The target is the chemotaxis protein CheW from Carnobacterium, or possibly one domain of it: MEKFIVFTSNHQNFAIPITDVEKIIIMEQPTKIPDTSSYLLGAIPYDENLLPIIDLSERLFKQATAITATTKVIVAEWKTFKIGLVVDDVLSVSNFEEVQAEEA

The starting binder is a nanobody of 120 residues: QVQLQESGGGLVQAGGSLRLSCAASGSISRINAMGWYRQAPGKQRELLASITSDGSTEYADSVKDRFTISRDNAKNTVYLQINSLKPEDTAVYYCNSEVISDDYQLTFYWGQGTQVTVSS

Predicted complex (target, then binder):
Amino acid sequence: MEKFIVFTSNHQNFAIPITDVEKIIIMEQPTKIPDTSSYLLGAIPYDENLLPIIDLSERLFKQATAITATTKVIVAEWKTFKIGLVVDDVLSVSNFEEVQAEEA
Amino acid sequence: QVQLQESGGGLVQAGGSLRLSCAASGSISRINAMGWYRQAPGKQRELLASITSDGSTEYADSVKDRFTISRDNAKNTVYLQINSLKPEDTAVYYCNSEVISDDYQLTFYWGQGTQVTVSS
Repeated sequence: MEKFIVFTSNHQNFAIPITDVEKIIIMEQPTKIPDTSSYLLGAIPYDENLLPIIDLSERLFKQATAITATTKVIVAEWKTFKIGLVVDDVLSVSNFEEVQAEEA
Repeated sequence: QVQLQESGGGLVQAGGSLRLSCAASGSISRINAMGWYRQAPGKQRELLASITSDGSTEYADSVKDRFTISRDNAKNTVYLQINSLKPEDTAVYYCNSEVISDDYQLTFYWGQGTQVTVSS
């Protein structure tokens, strides 16, 4: 059994395990980094380090996330560092049980 | 902020039982759910049981007949009763909390873990 954050990006539902997530925060305007990919919006100060801010919709669909009152940043761990994923909204925290797992 | 402290782990013979405790302190009125996870060496951390603020519980199929999660609201403490222990239950057991704050902010807190070792 695993617990997931369910969120939307470009009007589609996604899930990320909570074991990969530190927290969900409100979008902050990042400091831009010149000459980088369009999906890297910049960085913000975070826990005495820099947190890169990735527009998930731009990365996956080449469609920039519209910043609204529901826009969230999911602070996720990737390998040995953290990233901020910009998403349209967070819908729920849900449990998933493997009912048809390959070998269960 | 929420702080979580696990206790109750230790060395136990196969077939034995332990009661794990997780005491929550800090901004406890904003806790939405608490849960118990475990991680054995070389394996991923897995969810065992969860309990929401309204008292609803869920269990992983692998442990639902042996493990029981409960909550003492007066003590802000969540328990995991782990019965009929097997050597494969050997792991570090982690308490987790989900805290909801202003404007859809959600934070996950973890305890440091308590070791459970089951010998044959």

Numbering runs sequentially along each chain and follows no antibody scheme. Every structure and outcome here is computed, so effects on binding are plausible guesses rather than measurements.

The site is mostly strand. The binder's CDR3 lies along target residues E22 to I26, with backbone hydrogen bonds from binder L106 to target I24 and from binder F108 to target E22. Beside this strand is a hydrophobic patch that includes target I5, I18 and V21. Binder E98 forms a salt bridge with target K3, while CDR2 and the framework reach target M1, E2, T19, N95 and E97. All mutations are in the binder, and each variant is built on and compared with the running best, initially the starting design.

The first variant combines S50T, E58P, D103A and F108K, and comes out behind in the prediction. It has no reliable pose, so its contacts are unknown. Proline cannot keep the side-chain hydrogen bond that position 58 could offer target N95, and lysine brings a charge to where F108 covered target I5, I18 and V21. Either could hurt, but the effects cannot be separated.

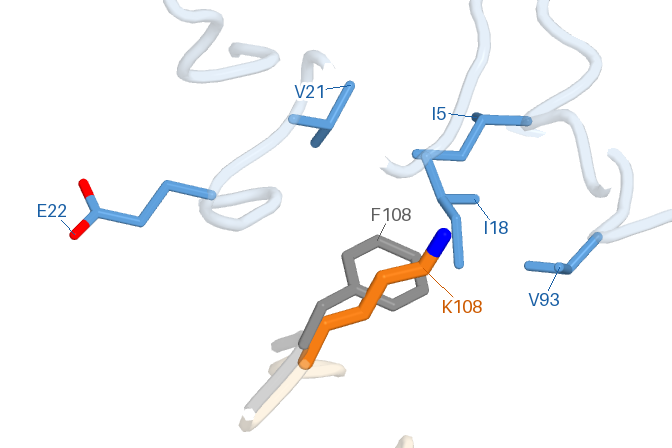
F108K, overlaid on the earlier pose near target I5, I18, V21 and E22, with the old side chain gray, the new one orange and the target's residues blue. Dashes in these pictures mark polar contacts in a single prediction; the text counts only contacts that most of the models share.

Y104F comes out level in the prediction and is not kept. The tyrosine only grazes target I24 and K72, and the phenylalanine grazes I24, so the hydroxyl seems to contribute little. Binder D61 also loses its backbone hydrogen bond to target E97, at no evident cost.

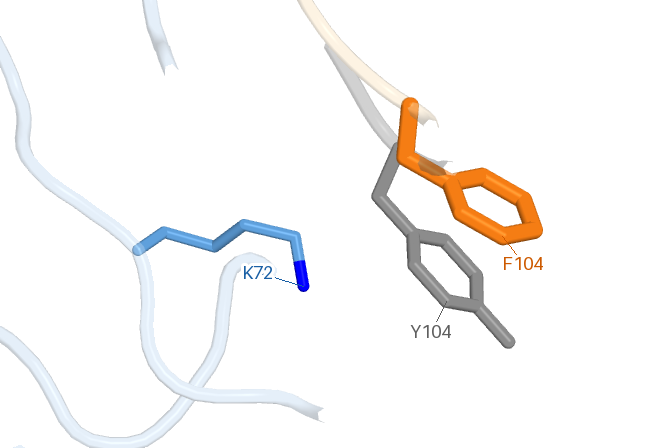
Y104F beside target K72.

With L106M, the design comes out ahead in the prediction and becomes the running best. Methionine keeps the backbone hydrogen bond and packing with target I24, and also reaches target V93. Its longer, flexible side chain probably covers hydrophobic surface that leucine misses. Elsewhere, binder R45 now touches target T19.

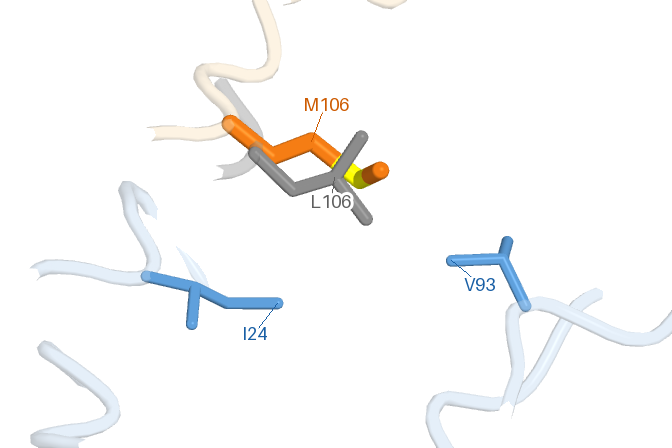
L106M with target I24 and V93.

Y59F leaves the prediction about where it was and is set aside. Either ring merely brushes target M1, so little change is to be expected. The R45 contact with target T19 disappears, which suggests it was incidental.

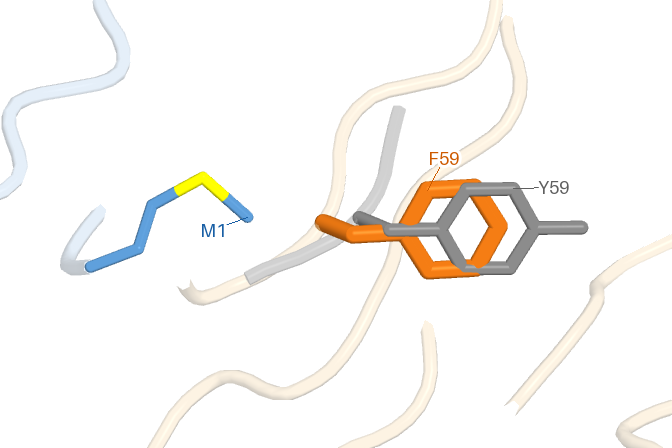
Y59F beside target M1.

Next, Y59F, N96L, E98R and F108Y together come out far behind, with no dependable pose predicted. Binder E98 is only lightly in contact in the running best, but arginine there would put a positive charge near target K3. Tyrosine at 108 adds a hydroxyl at the hydrophobic patch. Both are suspects, though neither is isolated.

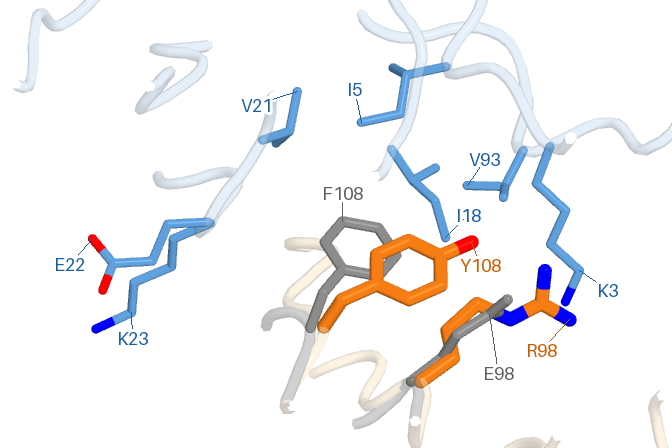
F108Y and E98R, overlaid on the earlier pose among target K3, I5, I18, V21, E22 and V93.

T107D comes out far ahead in the prediction and is carried forward with M106. Threonine simply rested against target K23, whereas aspartate keeps that contact and adds a salt bridge. This charge pair sits between the backbone hydrogen bonds of binder residues 106 and 108, and plausibly steadies the strand pairing. Nearby, binder D103 gains a backbone hydrogen bond with target K72, and binder Q105 reaches target I26.

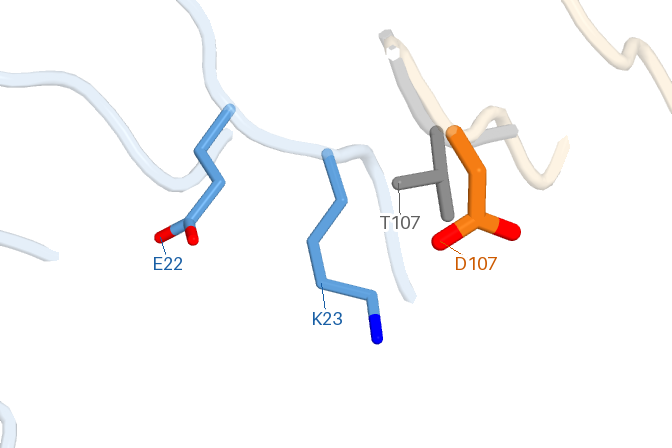
T107D with target E22 and K23.

E98G falls far behind in the prediction. In the running best, E98 forms a salt bridge with target K3. Glycine removes that side chain and may also loosen the base of CDR3, and the model can no longer place the binder with confidence.

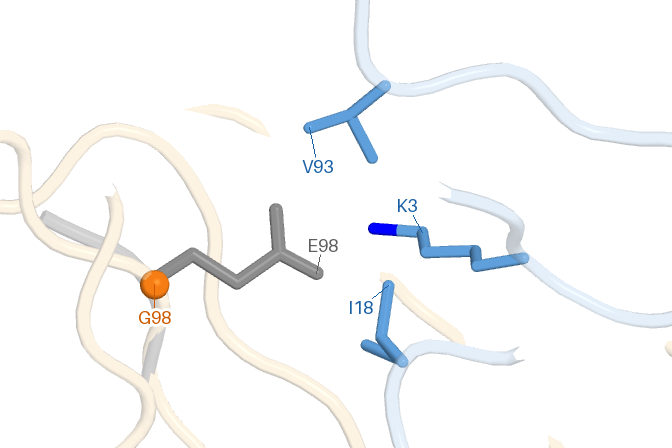
E98G, overlaid on the earlier pose near target K3, I18 and V93.

Reversing a charge with D107K puts the variant far behind in the prediction. Lysine still lies against target K23, but the salt bridge gives way to neighbouring positive charges. Since threonine, aspartate and lysine all touch K23, charge is the likeliest reason they fare so differently.

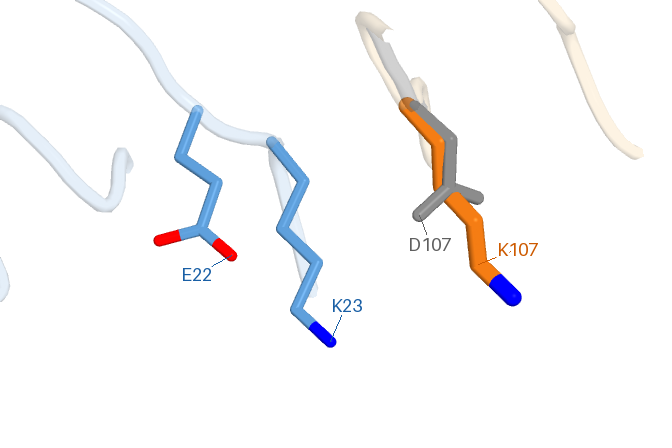
D107K with target E22 and K23.

The combination of Y59F, M106Q, D107Q and F108M also comes out far behind, and its predicted pose is too uncertain to read. It places a polar amide where M106 met target I24 and V93, removes the charge that paired with target K23, and replaces the ring at 108. How the loss divides among these is unknown.

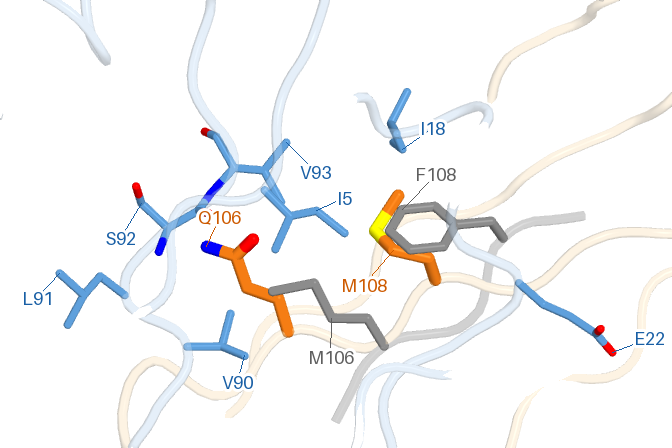
F108M and M106Q among target I5, I18, E22 and V90 to V93.

E58D, Y59I, Y104F and F108I together come out ahead in the prediction, and all four join the running best. D58 keeps the contact with target M1 and the hydrogen bond to target N95, while I59 stays peripheral. F104 now settles against target V90, L91 and S92, where tyrosine made only glancing contact. I108 keeps target I18 and V21 and the backbone bond to E22, but gives up I5, which binder M106 now reaches. Binder E98 also gains target I18.

The hydrophobic contacts appear to be shared out more favorably, but no single mutation earns the credit. Y104F alone made no difference earlier, so any benefit from it probably depends on its neighbours.

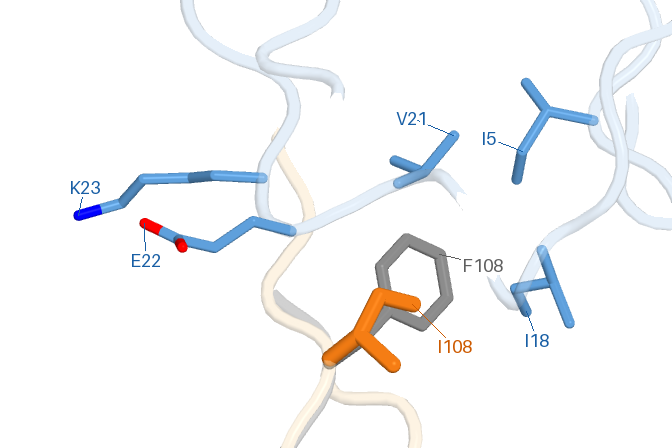
F108I with target I5, I18, V21, E22 and K23.

E98Y comes out far behind in the prediction, without a trustworthy pose. Glutamate lay against target K3 and I18 and paired with the charge of K3. A large side chain fails here as glycine did, which points to the lost negative charge as a shared cause.

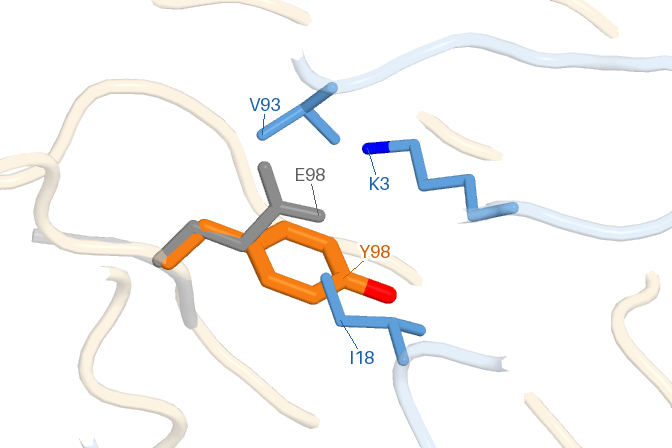
E98Y, overlaid on the earlier pose near target K3, I18 and V93.

For I108R, the prediction is again far behind, and no settled pose emerges. Isoleucine sat against target I18 and V21, a nonpolar surface that offers little to compensate a buried arginine. This single mutation strengthens the earlier suspicion of lysine at 108.

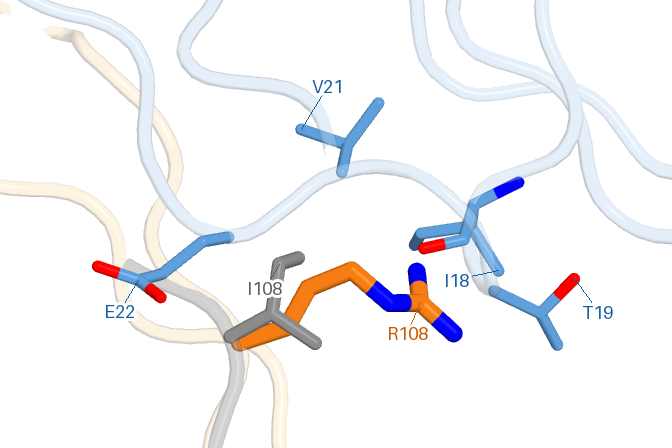
I108R, overlaid on the earlier pose near target I18, T19, V21 and E22.

I59V comes out even in the prediction, so I59 stays. Both side chains only skim target M1, as tyrosine and phenylalanine did. The position seems indifferent to size among these residues.

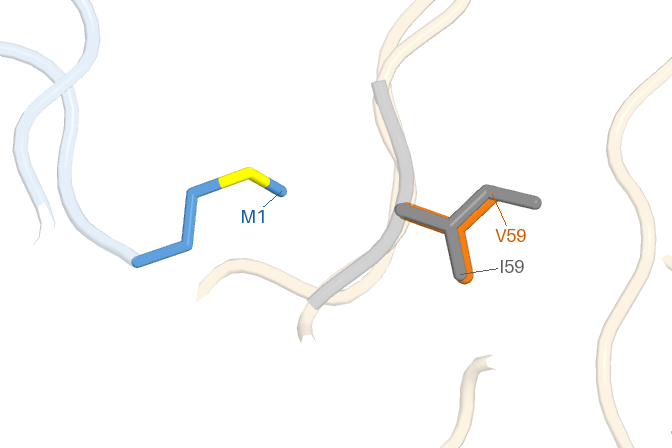
I59V beside target M1.

Shortening a side chain with M106V leaves the variant behind in the prediction. Valine holds the backbone bond and packing with target I24 but falls short of target I5 and V93, and binder I108 slips off target V21. Binder I100 picks up V93, apparently without making up for the methionine's reach.

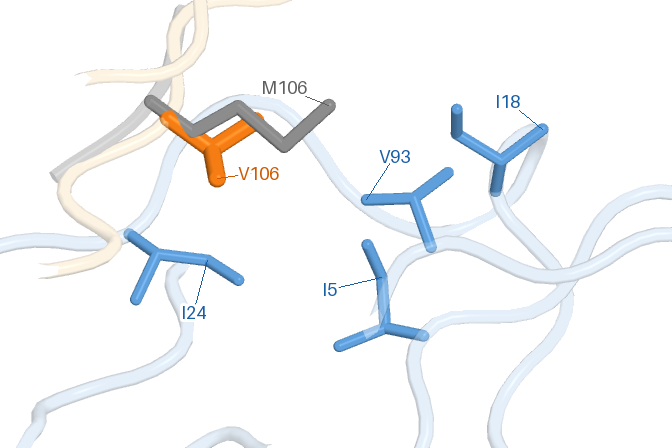
M106V with target I5, I18, I24 and V93.

D103Y lands far behind in the prediction. Aspartate lay against target I26 and had a backbone hydrogen bond with target K72, whereas tyrosine hardly meets K72. Binder Q105 loses target I25 as well. The bulky ring may shift this end of the loop, and losing a negative charge near a lysine may add to the cost.

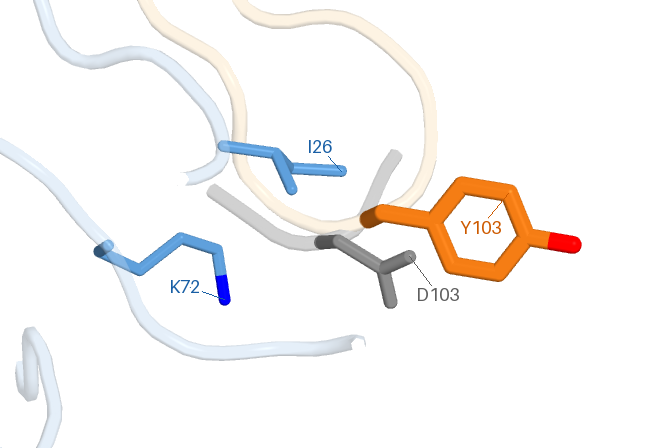
D103Y with target I26 and K72.

When S50T, D103Y, F104R and I108K are combined, the variant comes out far behind and has no credible predicted pose. D103Y is already costly alone. The mutations at 104 and 108 also bring charges to spots that covered target V90 and L91, and I18 and V21. Nothing separate can be learned about S50T.

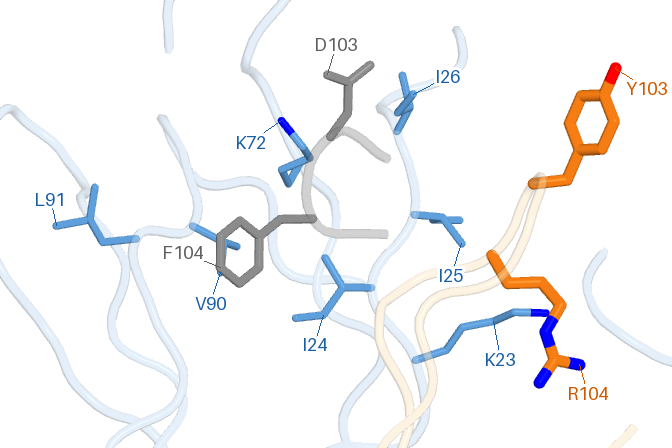
F104R and D103Y, overlaid on the earlier pose near target K23 to I26, K72, V90 and L91.

M106W comes out far behind in the prediction. Tryptophan keeps the methionine's contacts and adds target I18 and V21, so the contacts alone do not explain the result. Those residues are also the partners of binder I108, and the rigid ring may crowd the space. Touching more of the target need not mean fitting it better.

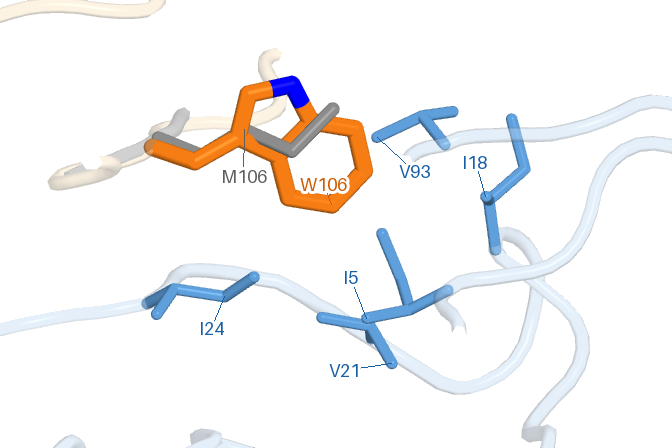
M106W with target I5, I18, V21, I24 and V93.

The best design overall carries E58D, Y59I, Y104F, L106M, T107D and F108I. It comes out far ahead of the start in the prediction, with a confidently modelled interface.

Its sequence is: QVQLQESGGGLVQAGGSLRLSCAASGSISRINAMGWYRQAPGKQRELLASITSDGSTDIADSVKDRFTISRDNAKNTVYLQINSLKPEDTAVYYCNSEVISDDFQMDIYWGQGTQVTVSS

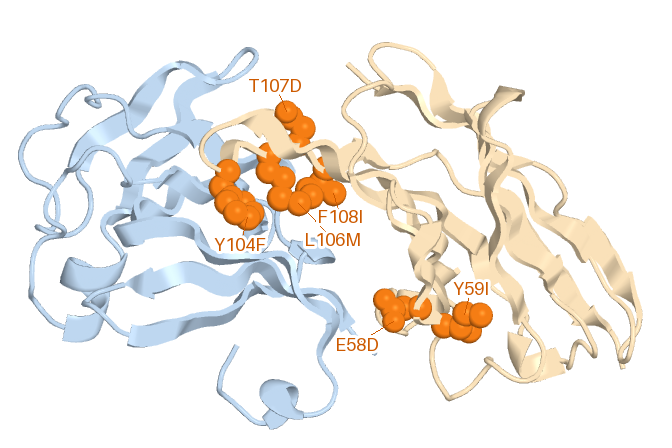
The final complex, with the target pale blue, the binder pale orange and the side chains that differ from the start as orange spheres.

Against this target, the predictions favor a CDR3 that pairs its backbone with target E22 and I24 and presents alternating nonpolar and acidic side chains. Binder position 106 does best with methionine, which reaches target I5, I24 and V93, while valine seems too short and tryptophan too bulky. Position 107 favors aspartate opposite target K23. Position 108 accepts isoleucine or phenylalanine over target I18 and V21.

Around this core, the predictions favor keeping binder E98 paired with target K3 and binder D103 beside target I26 and K72. Phenylalanine at 104 and an acidic residue at 58 fit the best design, though their separate value is unproven, and position 59 is tolerant. The changes to avoid are positive charge at 107 or 108, loss of the glutamate at 98, and large aromatic rings at 103 or 106.